Engineer: The target is a DUF7344 domain-containing protein from Halobacteria: MVGTHELETVLDVCNHKHRRIVLATLADQEQPISINDLTNAIIKYNHHTPPTEAADETVTEVQISLHHLHLPKLAEAGFIRYDLERQVVESTPQLDREESDLSTILAMDSDLPTS

The starting binder is an antibody Fv: VH: QVQLVQSGAEVKKPGASVKVSCKASGYTSPELLMNWMRQAPGQGLEWMGWIIIQEDVTTYADKFQGRVTFTLDTSISTAYMELSRLRSDDTAVYYCARPDISEDHGYFEKWGQGTLVTVSS VL: DVVMTQSPLSLPVTLGQPASISCRSSQSLLRGTIVTFLHWYLQKPGQSPQLLIYLVSRRAWGVPDRFSGSGSGTDFTLKISRVEAEDVGVYYCMQAMFPPYTFGQGTKLEIK

A model of the two together, with the target as the first chain:
């Protein structure tokens, strides 16, 4: 138990479908994971579209929000490291410690990557 | 029409604070984000940071960290930038700017008219 | 901080002739992303800046097709195929890849 706001932090980061897909992808795939791979995961699981068929506008909007909002927010919460130079993401030990609460919350969303 | 209307010009003494407002109108969705820039007389543009209220995200450029505060009052669609401990080199036109839609694009489609802040003793 | 360097800083052009503005970043903006966060603004005399080109080459709403952008990595170019009187102003490139987001010094375009 690291602090009095751990559940609230987990709920806050999970309060967006794109962030839930990122967290689920990190649990499912070998790291580091590129922002392009995360973009493709969001297109697949939120937009229900094969990444190769996605409209350029959709890809652009997803990647912009990942870079400017979602990845910085997950990093500020301590759940990921976002390497701006390499444009890749890795989970942190803090994310592993929150796995039980995360798994419970993520299981409520049937549209996520399973593993 | 989508518009950003800023508060009027200010004259301040060194050491004071200034608070610039930026009211958004003509948007169909609540105004939830704002960027701030400034431009010293005869100089180029400088990004100061941004606020996204629904995500509780505020980012300040390092140069202004500790002196600037961004707030946003969604009930009146108004963003605020407050700069404290003013110096003469803070004399500039201050701009608010944002994407045309509520998504964060990282580029600024709509700009306020600018607010001149003059810092002189 | 990423430094954006524009060339030239002053650009006198004859009406109807082409113009070209260079923007160079101190670091590559190419990091394997699908998009490159490089944008161009025009500030006409006495006005606020206006978005001209976003994501290297995409024209903003209402921007004439005589404006085009190109480039990759560290080198970016804004071109105007035929300069008109309404194009007078200061052109800025901006990177939004690495905080703090930074602008070039500006290129003042004038009709000679």

Where do they meet?

Analyst: Every structure and outcome here is a prediction, with no measurement behind it. Numbering is sequential along each chain; binder residues are marked heavy or light, and the rest are the target's.

The site is mostly helical. Light I34, V35 and F37 in CDR-L1 lie along the stretch from V59 to H68, while CDR-L3 reaches H67, H68, L84 and Q87. Light R31 forms a salt bridge with E85, and heavy E55 pairs with R19 and K73.

Engineer: Heavy L32 in CDR-H1 has no stable contact, and heavy G106 in CDR-H3 grazes H68. Does heavy L32A+G106L disrupt association?

Analyst: No, association is predicted to improve, and this mutant becomes the reference, the design that further changes build on. Heavy L106 rests against H68, while heavy A32 still makes no lasting contact. Light I34 loses its packing with N36, and light Y101 its hydrogen bond to H68. Leucine probably covers surface that glycine cannot, but neither change can take the credit alone.

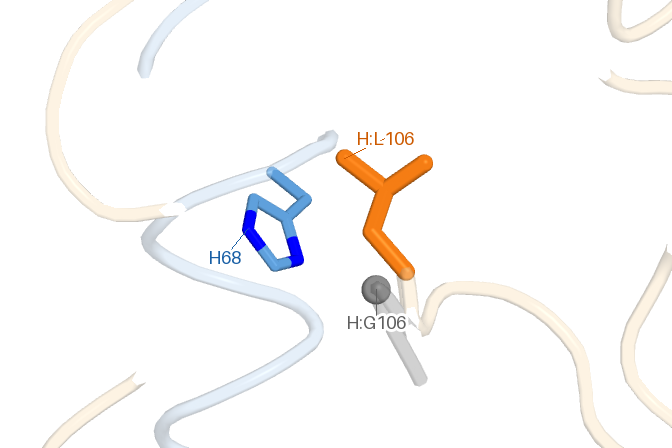
Heavy G106L beside target H68, with the old side chain gray, the new one orange and target residues blue. Dashes in these pictures mark polar contacts in a single prediction; the discussion ignores those that don't recur across predictions.

Engineer: Light P99 in CDR-L3 just brushes L84. Does light P99D favour or disfavour binding?

Analyst: It strongly disfavours predicted binding, and the binder cannot be placed reliably. So slight a contact hardly explains that; proline's rigid ring may be shaping the loop.

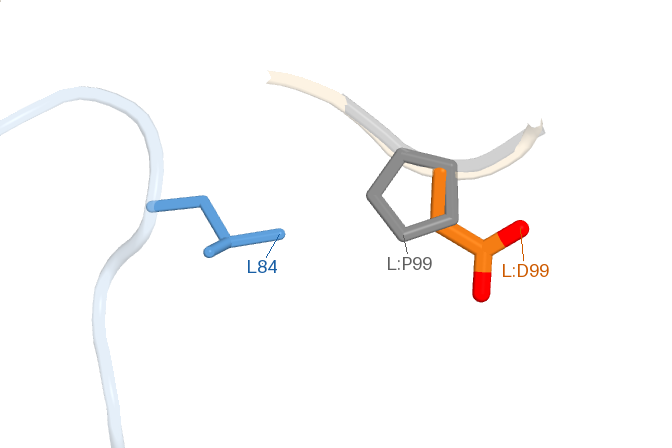
Light P99D laid onto the reference's pose, near target L84.

Engineer: In CDR-L1, light T33 touches I35 and Q87. Light I34 packs against V59 and Q63, with a backbone hydrogen bond to Q63. Is light T33S+I34P a gain, a loss or neutral?

Analyst: A large predicted loss, with no dependable arrangement of the complex. Serine removes a methyl group, while proline removes a backbone hydrogen bond donor and constrains the loop. Either could unseat this segment.

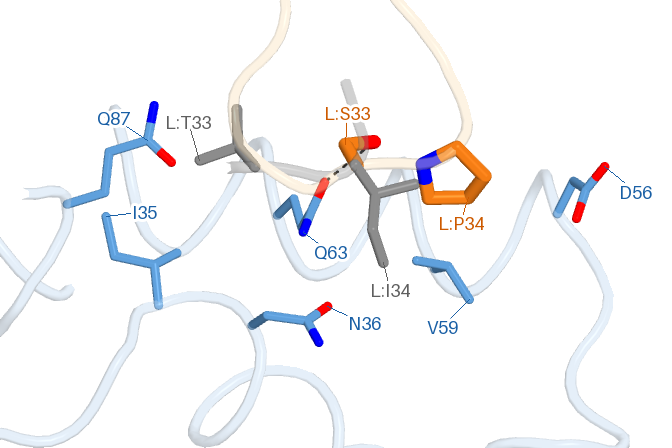
Light T33S+I34P with target I35, N36, V59, Q63 and Q87.

Engineer: Heavy E103 in CDR-H3 has no consistent partner. Would heavy E103R hurt the binder's grip?

Analyst: No, binding is expected to hold steady, and the reference stays. Arginine finds no partner either. Light T33 gains a backbone hydrogen bond to Q63, and light M97 leaves Q87. Charge here seems to matter little in this design.

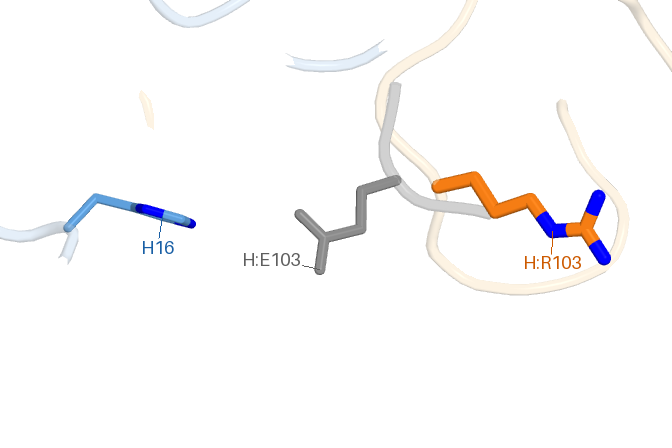
Heavy E103R with target H16.

Engineer: Light F37 lies against I64, H67 and H68, and light Y101 in CDR-L3 skims H68. Does light F37A+Y101L outperform the reference?

Analyst: No, it is predicted to underperform badly, and its placement is uncertain. Alanine cannot cover the helix as a phenyl ring does, which is a plausible cause, though two aromatic rings go at once.

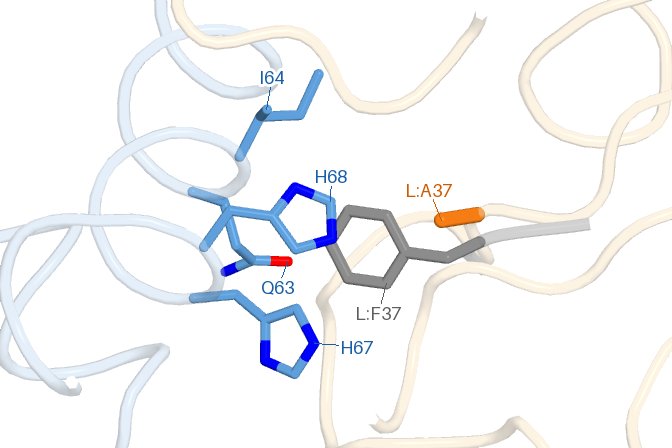
Light F37A laid onto the reference's pose, with target Q63, I64, H67 and H68.

Engineer: Light I34 holds V59 and Q63, and light L55 in CDR-L2 only just reaches T60 and I64. Judge light I34S+L55Y: does binding drop?

Analyst: Yes, computed binding drops sharply, leaving no trustworthy contacts to read. Small, polar serine may give up hydrophobic packing, and tyrosine may crowd the helix. Their effects cannot be separated.

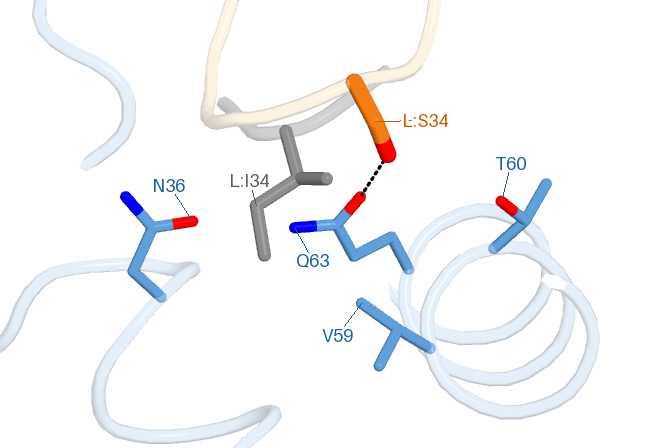
Light I34S with target N36, V59, T60 and Q63.

Engineer: Light F98 in CDR-L3 leans on the loop residues L84 and E85, while light Y101 grazes H68. Does light F98Y+Y101T disrupt association?

Analyst: Yes, modelled association is severely disrupted, and no convincing binding mode emerges. The added hydroxyl may fit poorly, or the ring of light Y101 may support the binder's own loops. Both mutants lacking that ring fare badly, but each carries another change.

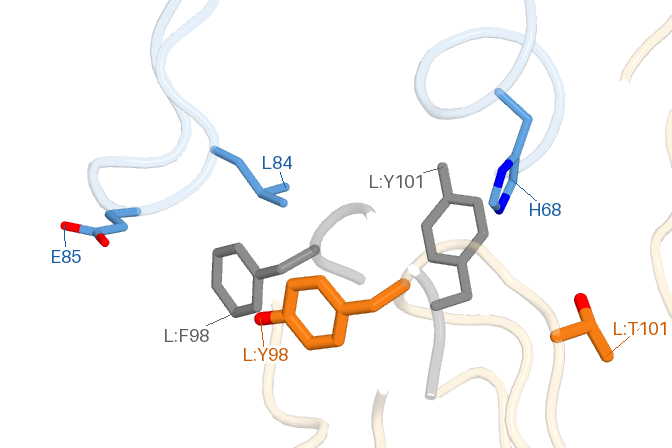
Light F98Y+Y101T with target H68, L84 and E85.

Engineer: Light I34R alone replaces the isoleucine on V59 and Q63. Does it favour or disfavour binding?

Analyst: It heavily disfavours binding in the prediction, which settles on no reliable complex. This isolates the position: the surface by V59 probably suits a compact hydrophobic side chain better than a long, charged one.

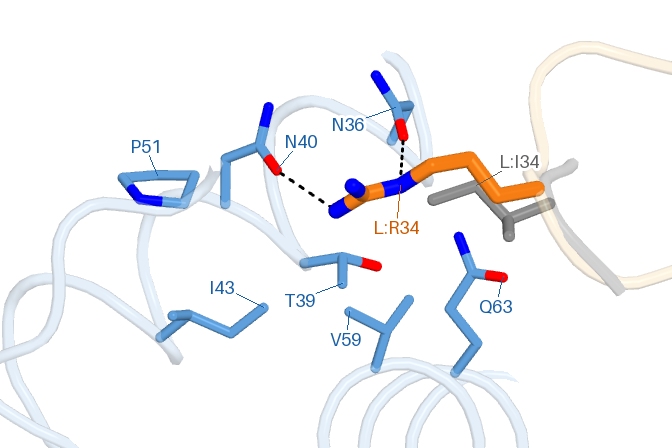
Light I34R with target N36, T39, N40, I43, P51, V59 and Q63.

Engineer: Light P99A puts a small, uncharged residue where proline brushes L84. Gain, loss or neutral?

Analyst: A predicted loss, milder than with aspartate, though the binder's position is again unclear. Both replacements do worse, suggesting that proline's backbone constraint matters and that charge may add a further cost.

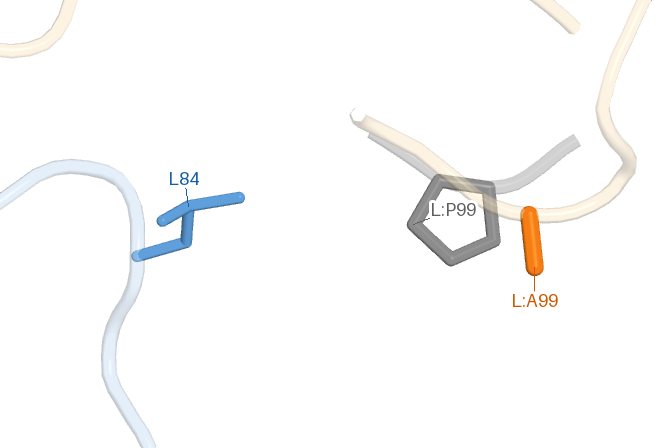
Light P99A near target L84.

Engineer: Light A96 in CDR-L3 makes backbone hydrogen bonds to H67 and H68. Would light A96N hurt the grip?

Analyst: No, it is expected to improve it, and this mutant becomes the reference. Asparagine keeps both bonds and adds packing against H68, while light R58 gains a salt bridge with D56. The larger polar side chain likely fills spare room beside the histidine.

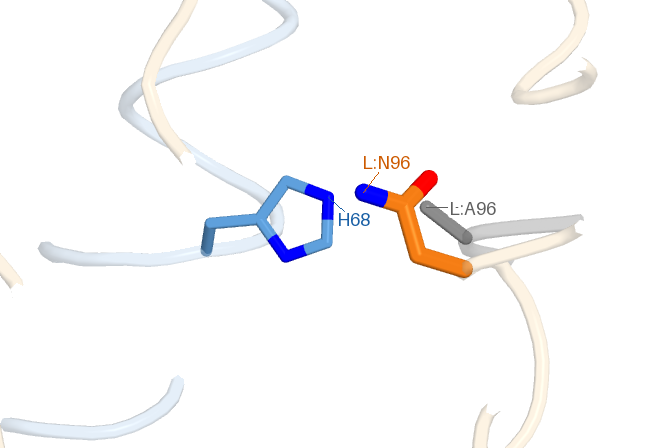
Light A96N beside target H68.

Engineer: Heavy P99 in CDR-H3 makes no lasting contact. Does heavy P99L outperform the reference?

Analyst: Yes, by a wide predicted margin, so it is the new reference. Leucine itself only grazes H68. Elsewhere, heavy I101 gains packing with L69 and heavy E103 a hydrogen bond to H47, although heavy E31 comes near the like-charged E61. The benefit looks indirect: removing proline may let CDR-H3 settle against the target.

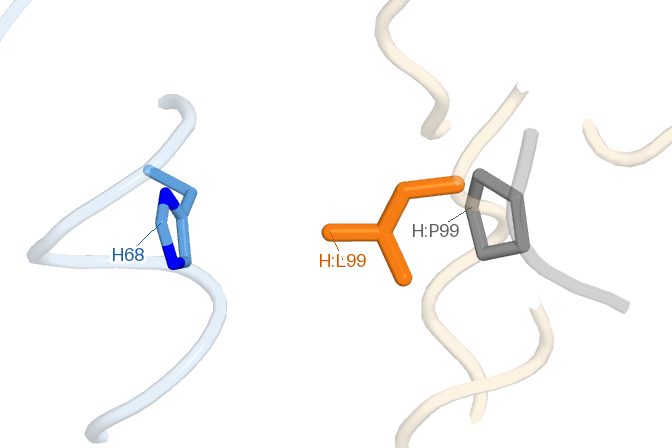
Heavy P99L near target H68.

Engineer: Light T33 sits against I35 and Q87. Judge light T33R: does binding drop?

Analyst: No, predicted binding holds steady, and the change is not kept. Arginine only skims N36 and Q63. Light I34 picks up I35 but loses V59 and its backbone bond to Q63, and light G32 loses its bond to N36. The loop seems able to rearrange, though the contacts do not explain why this costs so little.

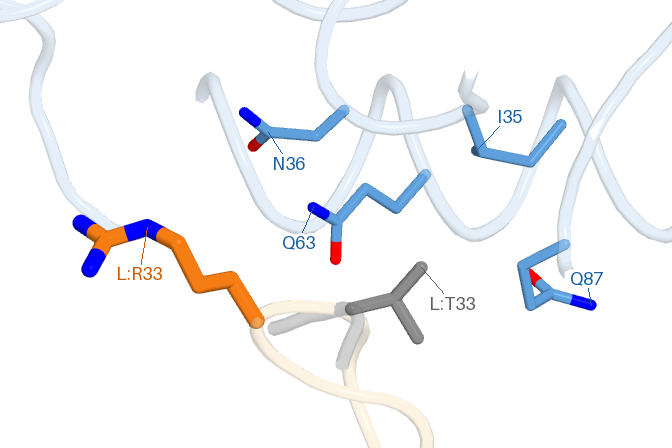
Light T33R with target I35, N36, Q63 and Q87.

Engineer: Heavy L106 now lies against E57 and E61. Does heavy L106V disrupt association?

Analyst: No, computed association is essentially unaffected, so leucine stays. Valine touches both glutamates and T60, and light I34 gains packing and a backbone hydrogen bond with N36. A shorter nonpolar side chain apparently covers this patch equally well.

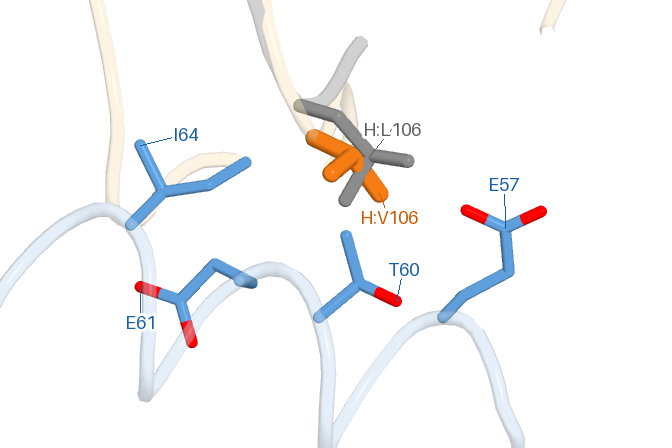
Heavy L106V with target E57, T60, E61 and I64.

Engineer: Heavy L106P replaces that same leucine on E57 and E61. Does it favour or disfavour binding?

Analyst: It is predicted to do neither, and the reference stands. Proline keeps both contacts, while light I34 gains packing with N36 and T39 and a backbone bond to N36. Modest nonpolar bulk seems enough here, even with a constrained backbone.

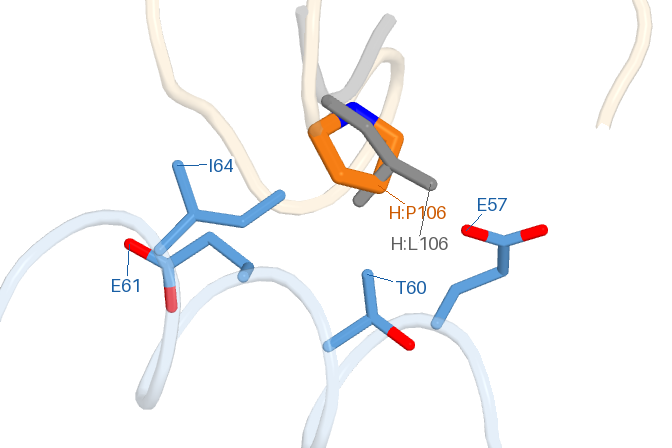
Heavy L106P with target E57, T60, E61 and I64.

Engineer: Heavy E31 in CDR-H1 hydrogen bonds to H16 and touches L69, close to the like-charged E61. Heavy E55 in CDR-H2 forms salt bridges with R19 and K73 and packs against K73, close to the like-charged D12. Is heavy E31I+E55R a gain, a loss or neutral?

Analyst: A large predicted loss. Isoleucine keeps L69 but loses the bond to H16. Arginine packs against D12 and K73 and pairs with D12, but both original salt bridges go and its positive charge sits beside K73. Heavy V57 also loses K73. The charge reversal is a likely cause, though the missing hydrogen bond may contribute.

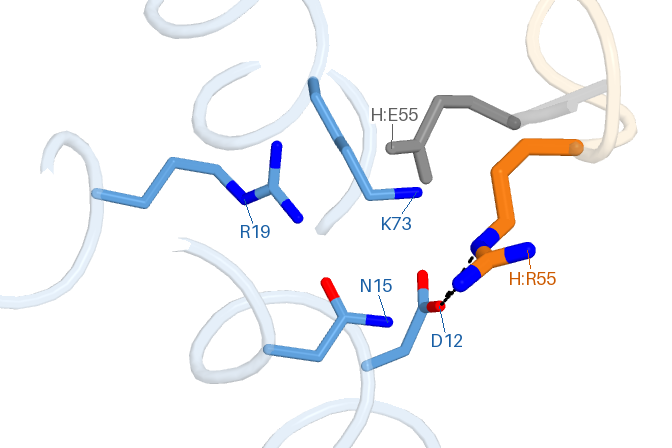
Heavy E55R with target D12, N15, R19 and K73.

Engineer: Which design comes out best overall?

Analyst: The one carrying heavy L32A+P99L+G106L and light A96N, predicted to bind far better than the start, with a confidently modelled interface: VH: QVQLVQSGAEVKKPGASVKVSCKASGYTSPEALMNWMRQAPGQGLEWMGWIIIQEDVTTYADKFQGRVTFTLDTSISTAYMELSRLRSDDTAVYYCARLDISEDHLYFEKWGQGTLVTVSS VL: DVVMTQSPLSLPVTLGQPASISCRSSQSLLRGTIVTFLHWYLQKPGQSPQLLIYLVSRRAWGVPDRFSGSGSGTDFTLKISRVEAEDVGVYYCMQNMFPPYTFGQGTKLEIK

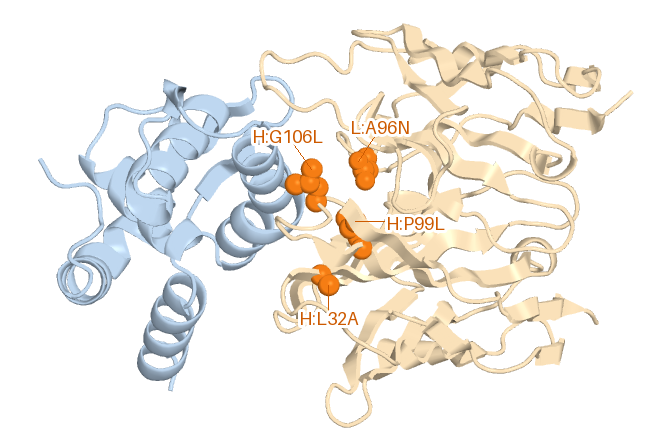
The whole final complex, with the target pale blue, the binder pale orange and side chains that differ from the start as orange spheres.

Engineer: What does this target want from a binder?

Analyst: The predictions favour nonpolar cover along the helical surface from V59 to L69, supplied by light I34, V35 and F37 and by heavy I101. They prefer asparagine to alanine at light 96, beside H68. Around that core sit complementary charges: heavy E55 with R19 and K73, light R31 with E85, and light R58 with D56.

Loop shape appears to matter too, since proline is favoured at light 99 but leucine does much better than proline at heavy 99. Heavy 106 accepts leucine, valine or proline, and light 33 tolerates arginine.

The predictions argue against arginine at light 34 and against replacing light P99. With less certainty, because those changes come in pairs, they also favour avoiding serine or proline at light 34, keeping the aromatic residues light F37, F98 and Y101, and leaving heavy E31 and E55 acidic.